Student: The target is an acylphosphatase from Dothideomycetes: MTSKRISYTVKGEVQGVSFRYYTCKEARKVGVTGFVTNASDGTVQGEAQGDENAIEDFLHYLHKGPSAASVTGVEQSDMATKADENGFSQK

The starting binder is a nanobody, numbered sequentially along its chain: QVQLVESGGGLVQPGGSLRLSCAASGFTLSKYWSSWVRQAPGEGFEWVSSISSRGKRDDGDSAKGRFTTSRDDAKNTLYLQMSNLQPEDTGVYYCATLVPRSDGHYTLSWGQGTQVTVSS

Predicted complex (target, then binder):
Amino acid sequence: MTSKRISYTVKGEVQGVSFRYYTCKEARKVGVTGFVTNASDGTVQGEAQGDENAIEDFLHYLHKGPSAASVTGVEQSDMATKADENGFSQK
Amino acid sequence: QVQLVESGGGLVQPGGSLRLSCAASGFTLSKYWSSWVRQAPGEGFEWVSSISSRGKRDDGDSAKGRFTTSRDDAKNTLYLQMSNLQPEDTGVYYCATLVPRSDGHYTLSWGQGTQVTVSS
């Protein structure tokens, strides 16, 4: 399995609903590294790195979102991998 | 061009059954995860059920034991078999999947929806 890295943007009612907290939990569960942050435009954004199946499971979680969220859009782009990244953090 | 078209909705009595279809064109459905999402009148969107590119199902609490998501790769079509329908299941049902765009990004694409009404 080859590692891949993505950037992502989640749109909808996604801030103020613990999105970042649950995203970190899911990232650790499926085995991706990276980060999640609230952007000034009201979206949730970040980067994730892992094998293709882990990234698919992670993206699936972003669409589901926590129960208080209402996700209306998910965008993703491939990007260069990072060496020696550990863990998944809130920024 | 990417297209998702839901069908099979209608009016049913409580306890009834429906099978929804989502025909995909312009991309290969089985390469991506796909989901059913619903919206009740005046409410936000609720994720119902998903199937991964690997065929792994994930069902929401409202769907467990009553709804079955499946995919027919030869027809490029996603299905939702619904049973024991109740008034709380009334809403517009959409299929959604993350698909590639011409600009190299992937974006969540939705169909137009199909109405399910459960009423006596």

Where does it sit?

Tutor: It covers a target helix, from N53 to K64, and a strand, from S70 to S77. Its CDR1 and CDR2 loops face the helix, while CDR3 pairs with the strand. All structures and outcomes here are computed, not measured, and reflect how a structure prediction model rates each variant's interface.

Student: What does the first step, S50R/R54P, do?

Tutor: It ranks far lower than the start, with no reliable pose. Binder S50 normally hydrogen-bonds to target H60, and binder R54 forms salt bridges with target E56 and D57. Arginine may crowd the helix, and proline removes a charge, but their effects cannot be separated.

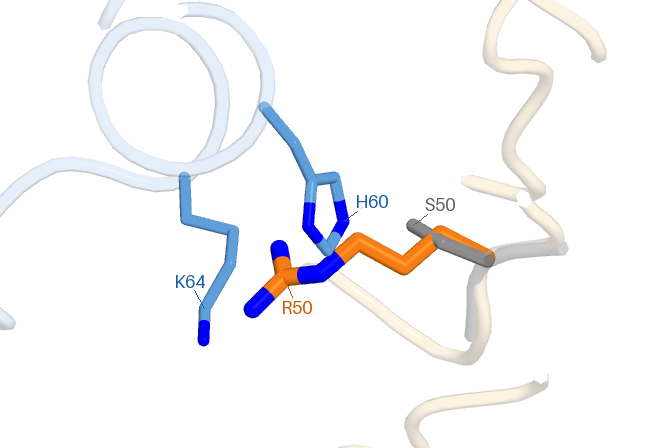
S50R laid onto the earlier pose, with the old side chain gray, the new one orange, and target H60 and K64 blue. In every panel, a dashed line is a polar contact in that particular model; the text counts only contacts that most of the models share.

Student: And R54F/Y106Q?

Tutor: That ranks worse. F54 still rests against target N53 but loses the salt bridges. Q106 keeps the backbone pairing with target Q76 and adds a hydrogen bond to it, while binder W33 loses contact with target H63. Either change could be responsible.

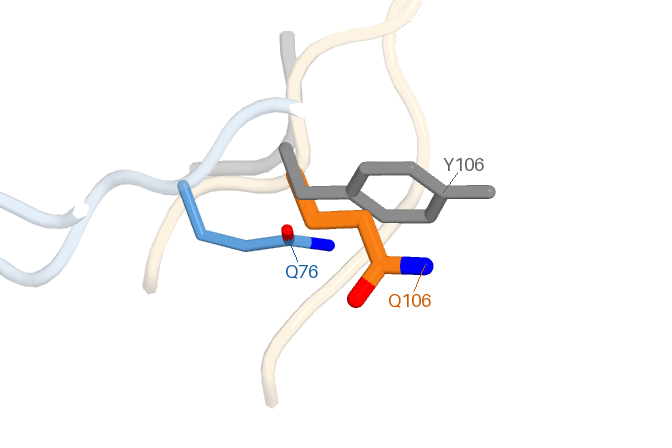
Y106Q beside target Q76.

Student: What about W33H, in CDR1?

Tutor: It ranks lower. Tryptophan spreads across target E56, H60 and H63, whereas histidine reaches only H60. Its hydrogen bond there apparently cannot replace the broad ring's coverage of the helix.

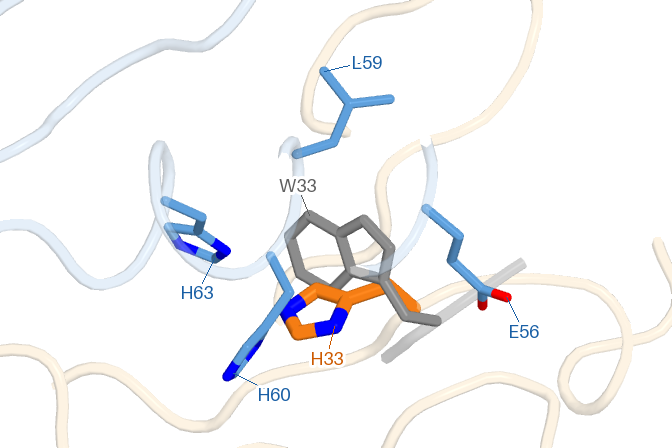
W33H with target E56, L59, H60 and H63.

Student: How does S52V fare?

Tutor: It ranks higher and becomes the incumbent, the design that later steps build on. Both residues at this CDR2 position only graze the target, serine at E56 and valine also at D57 and H60. Valine may fill a little space, though such faint contacts explain little.

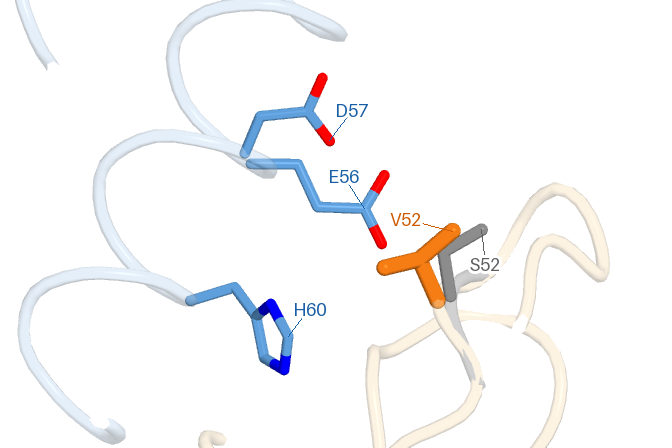
S52V near target E56, D57 and H60.

Student: What happens with S35R/T107S?

Tutor: The pair ranks far worse, and its placement is uncertain. In the incumbent, S35 hydrogen-bonds to target H63, while T107 merely brushes target V74 and E75. A bulky arginine against the helix is the likelier culprit, though it is not tested alone.

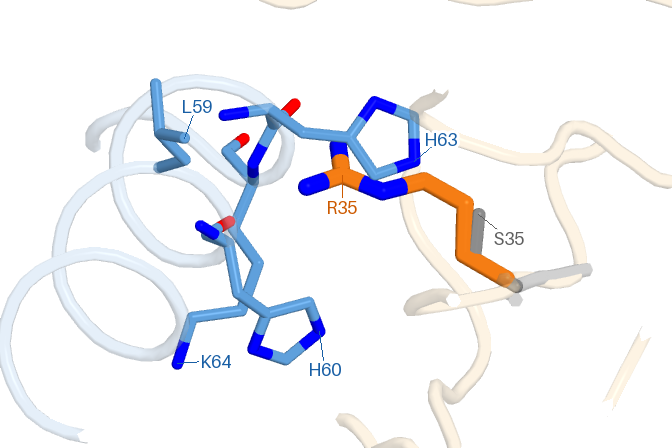
S35R laid onto the earlier pose, with target L59, H60, H63 and K64.

Student: And L98I, in CDR3?

Tutor: It is predicted to bind far more weakly. Leucine touches both L59 on the target helix and V74 on the strand; isoleucine keeps only V74. The two are equally large and similarly greasy, so the position of the branch seems to matter.

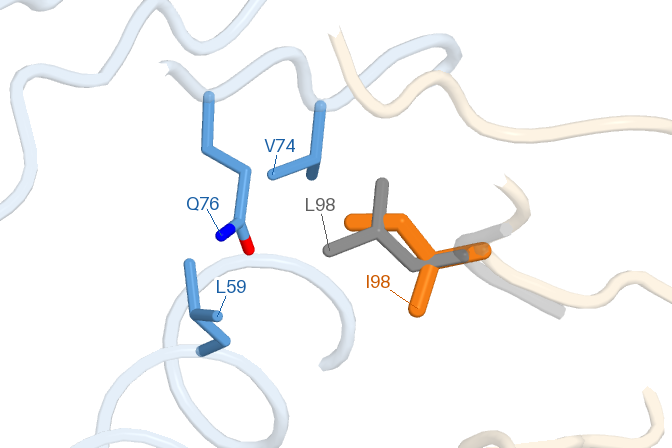
L98I with target L59, V74 and Q76.

Student: What does Y106Q do by itself?

Tutor: It ranks lower than the incumbent. Glutamine again keeps the backbone pairing and packing with target Q76 and adds a hydrogen bond, and binder V52 settles against target H60. These gains don't explain the drop, and they show that an extra hydrogen bond guarantees nothing.

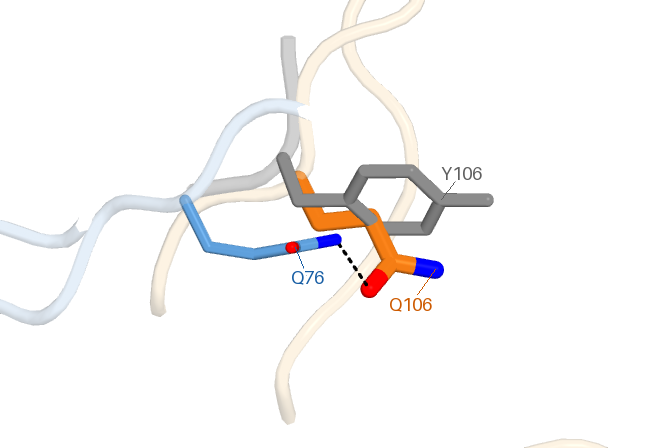
Y106Q and target Q76.

Student: How about V52S/P100L?

Tutor: That ranks far lower. Restored S52 has no lasting target contact, nor does either residue at 100. Elsewhere, binder W33 loses target L59 and H63, and binder S50 loses its hydrogen bond to target H60, although binder W47 and D58 gain contacts there. Removing proline may loosen CDR3, but this step also undoes the earlier gain.

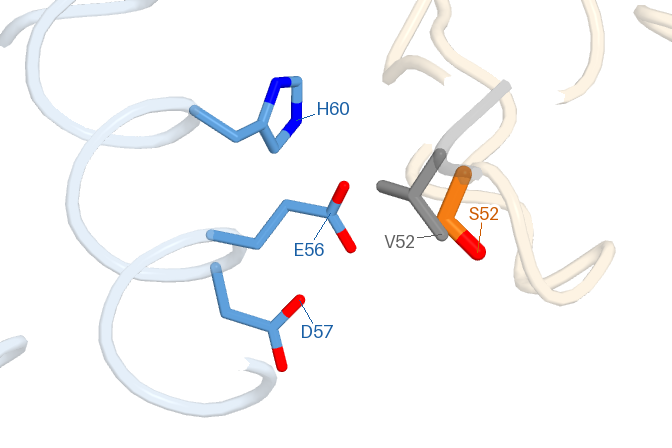
V52S near target E56, D57 and H60.

Student: What comes of W33F/L98F?

Tutor: It ranks about the same, so the incumbent stays. F33 still covers target L59, H60 and H63, while F98 retains target L59 and V74 and adds Q76. Together, the phenylalanines seem to preserve the coverage that histidine and isoleucine give up.

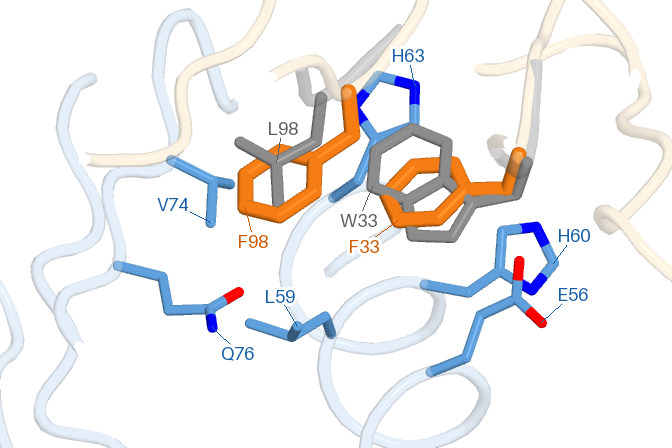
W33F/L98F with target E56, L59, H60, H63, V74 and Q76.

Student: And K56R/H105R?

Tutor: Predicted binding is essentially unchanged, and neither change is kept. Binder R56 forms a salt bridge with target D57, where lysine has no stable contact. R105 trades a hydrogen bond to target S77 for a salt bridge with target E75. Such pairs may barely repay the cost of shedding water.

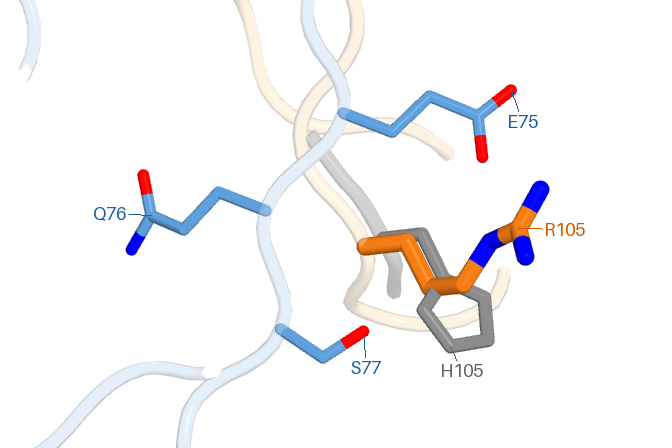
H105R with target E75, Q76 and S77.

Student: What does Y106K do?

Tutor: It ranks better and joins S52V in the incumbent. Lysine keeps the backbone pairing and packing with target Q76, and binder V52 now presses on target H60. The new charge lies near target K4, which should repel it, so the contacts offer no clear explanation. Longer-range attraction to the site's acidic residues is one possibility.

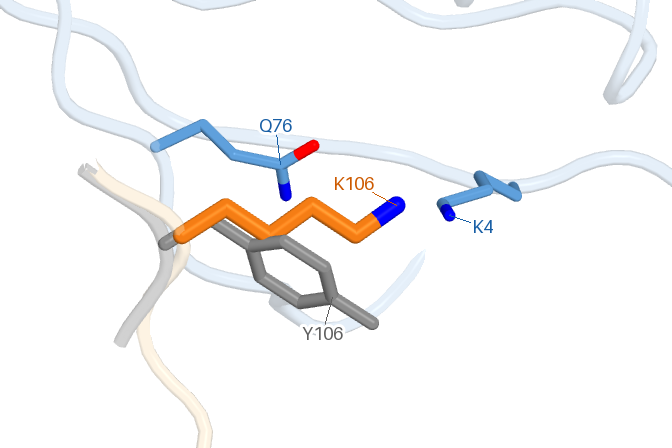
Y106K with target K4 and Q76.

Student: How does S50K fare?

Tutor: It ranks far worse, with no dependable pose. Serine fits against target H60 and hydrogen-bonds to it. This change stands alone and echoes the step containing S50R, suggesting that a long, positive side chain does not fit here.

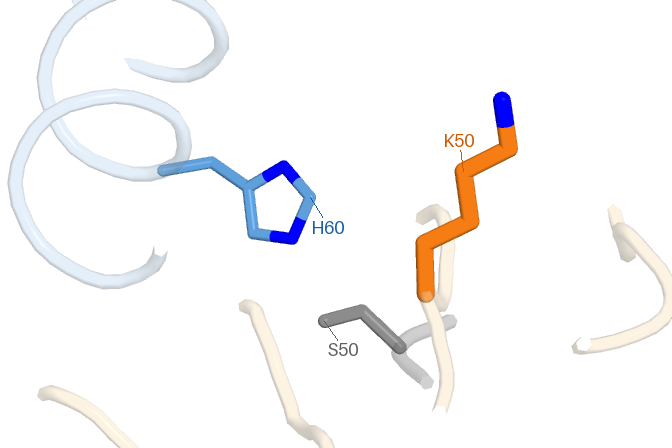
S50K laid onto the earlier pose, beside target H60.

Student: What about R54Y/H105Y?

Tutor: The variant ranks far lower and cannot be placed with confidence. In the incumbent, R54 engages target N53, E56 and D57, and H105 hydrogen-bonds to target S77. Losing a positive charge near the acidic patch may hurt, as may a larger ring at 105.

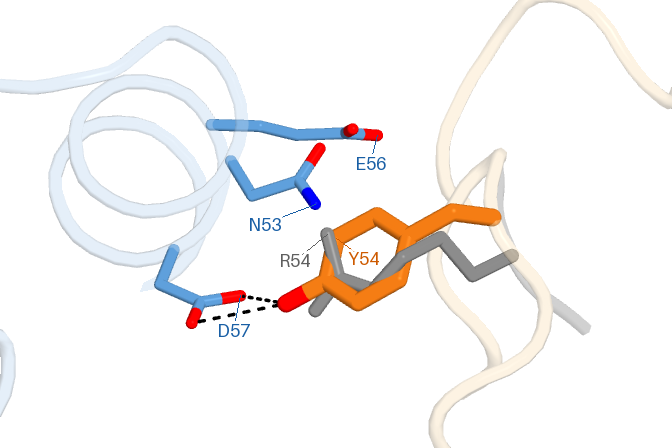
R54Y with target N53, E56 and D57.

Student: And H105K/K106R?

Tutor: This pair is predicted to bind more tightly, and both changes carry forward. K105 leaves target S77 to lie against E75. R106 keeps the backbone pairing with target Q76, adds a hydrogen bond to it, and forms a salt bridge with target E56. Binder R101 gains a salt bridge with target E75, while binder S53 and R54 lose some bonds to the helix. Arginine's link between strand and helix plausibly helps, but the credit belongs to the pair.

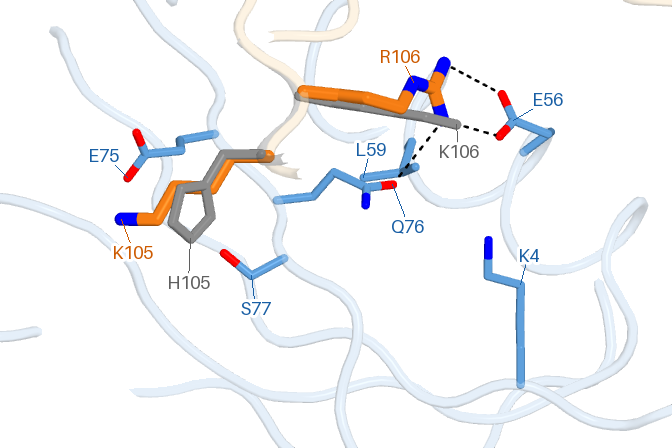
H105K/K106R with target K4, E56, L59, E75, Q76 and S77.

Student: What happens with T107K?

Tutor: It ranks level with the incumbent and is not kept. Lysine packs against target E75, which threonine only skims, but binder R101 loses its salt bridge to that residue. The two positive side chains may be competing for one partner.

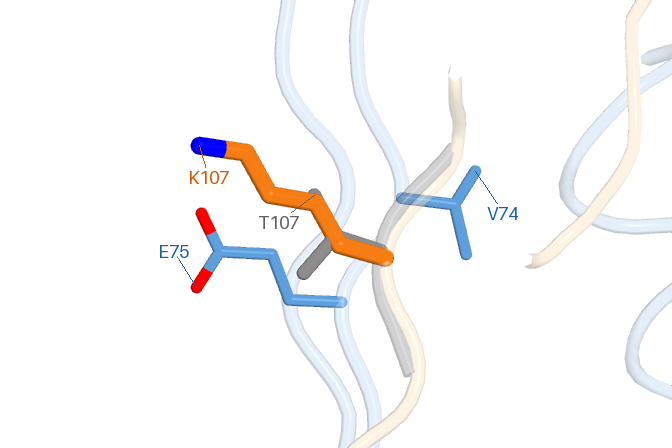
T107K beside target V74 and E75.

Student: How about S35M/L98M?

Tutor: It ranks far worse, leaving no trustworthy pose. The changes replace both the serine bonded to target H63 and the leucine spanning target L59 and V74. Methionine could be too large at 35 or too flexible at 98.

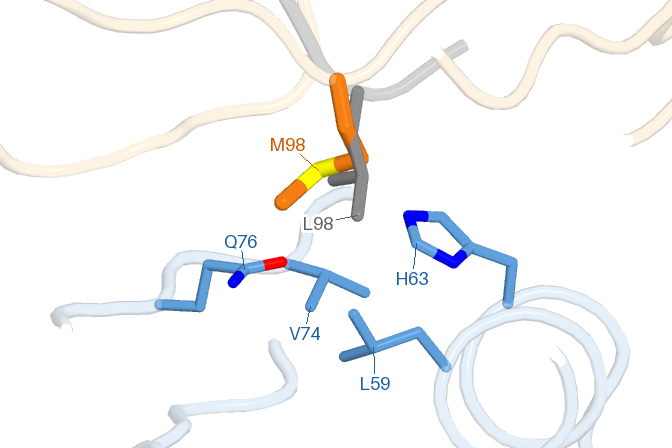
L98M with target L59, H63, V74 and Q76.

Student: And S35N/R106H?

Tutor: Predicted binding is far weaker, and the pose is again unresolved. Histidine, shorter and mostly neutral, is unlikely to keep arginine's salt bridge to target E56. Asparagine may crowd target H63: every larger residue tried at 35 accompanies a steep fall, though always alongside another change.

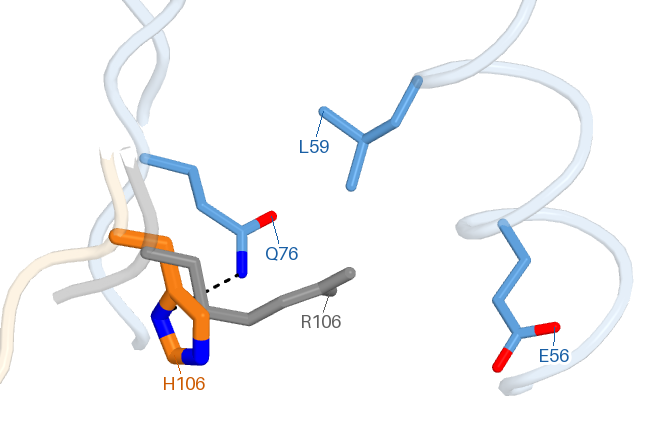
R106H with target E56, L59 and Q76.

Student: What does L108I do?

Tutor: It ranks lower. Like leucine, isoleucine touches target H63, G73 and V74 and keeps the backbone hydrogen bond to V74; binder T107 even gains contact with target E75. The contacts don't account for the loss, though branching nearer the backbone may fit less snugly.

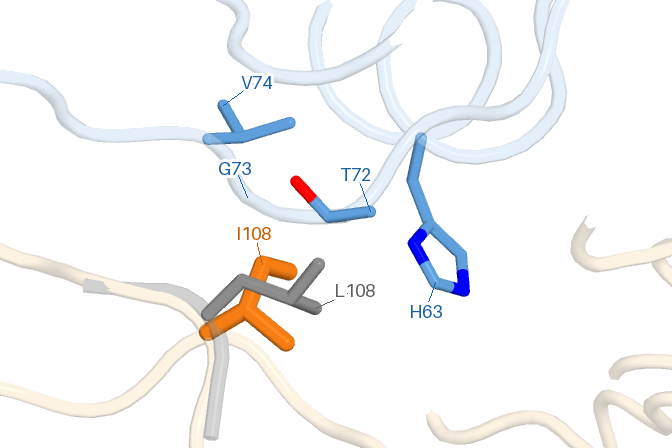
L108I with target H63, T72, G73 and V74.

Student: Which design comes out best overall?

Tutor: The one carrying S52V/H105K/Y106R, which ranks far higher than the start and has a confidently predicted interface: QVQLVESGGGLVQPGGSLRLSCAASGFTLSKYWSSWVRQAPGEGFEWVSSIVSRGKRDDGDSAKGRFTTSRDDAKNTLYLQMSNLQPEDTGVYYCATLVPRSDGKRTLSWGQGTQVTVSS

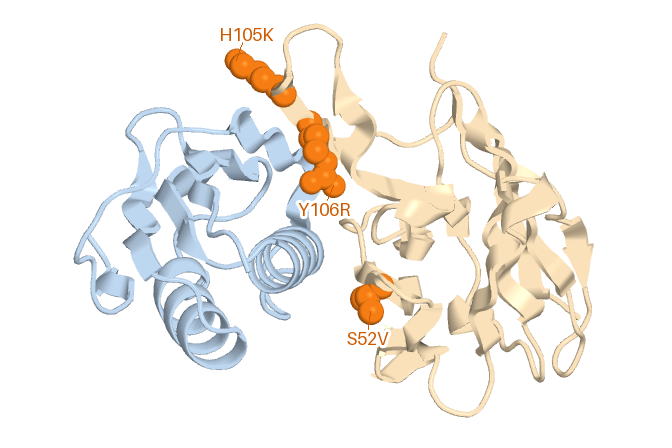
The final complex, with the target pale blue, the binder pale orange, and side chains that differ from the start as orange spheres.

Student: So what does this target want from a binder?

Tutor: The predictions favor a broad aromatic ring at binder position 33, covering target L59, H60 and H63, with small serines at 35 and 50 hydrogen-bonding to those histidines and valine at 52 beside them. Position 98 should span target L59 and V74, as leucine does, or phenylalanine when paired with W33F. Binder L108 and R106 hold the strand through backbone hydrogen bonds. Lysine at 106 is favored over tyrosine, and arginine there, together with K105, ranks higher still. Binder F45 and W110 on target T72, and binder W47 and D58 on target K64, also contribute contacts but go untested.

The predictions disfavor long, positive residues at 50, probably anything larger than serine at 35, isoleucine at 98 or 108, histidine at 33 and glutamine at 106. R54 is worth keeping, although the evidence comes only from paired changes. Extra salt bridges or hydrogen bonds do not by themselves ensure tighter predicted binding.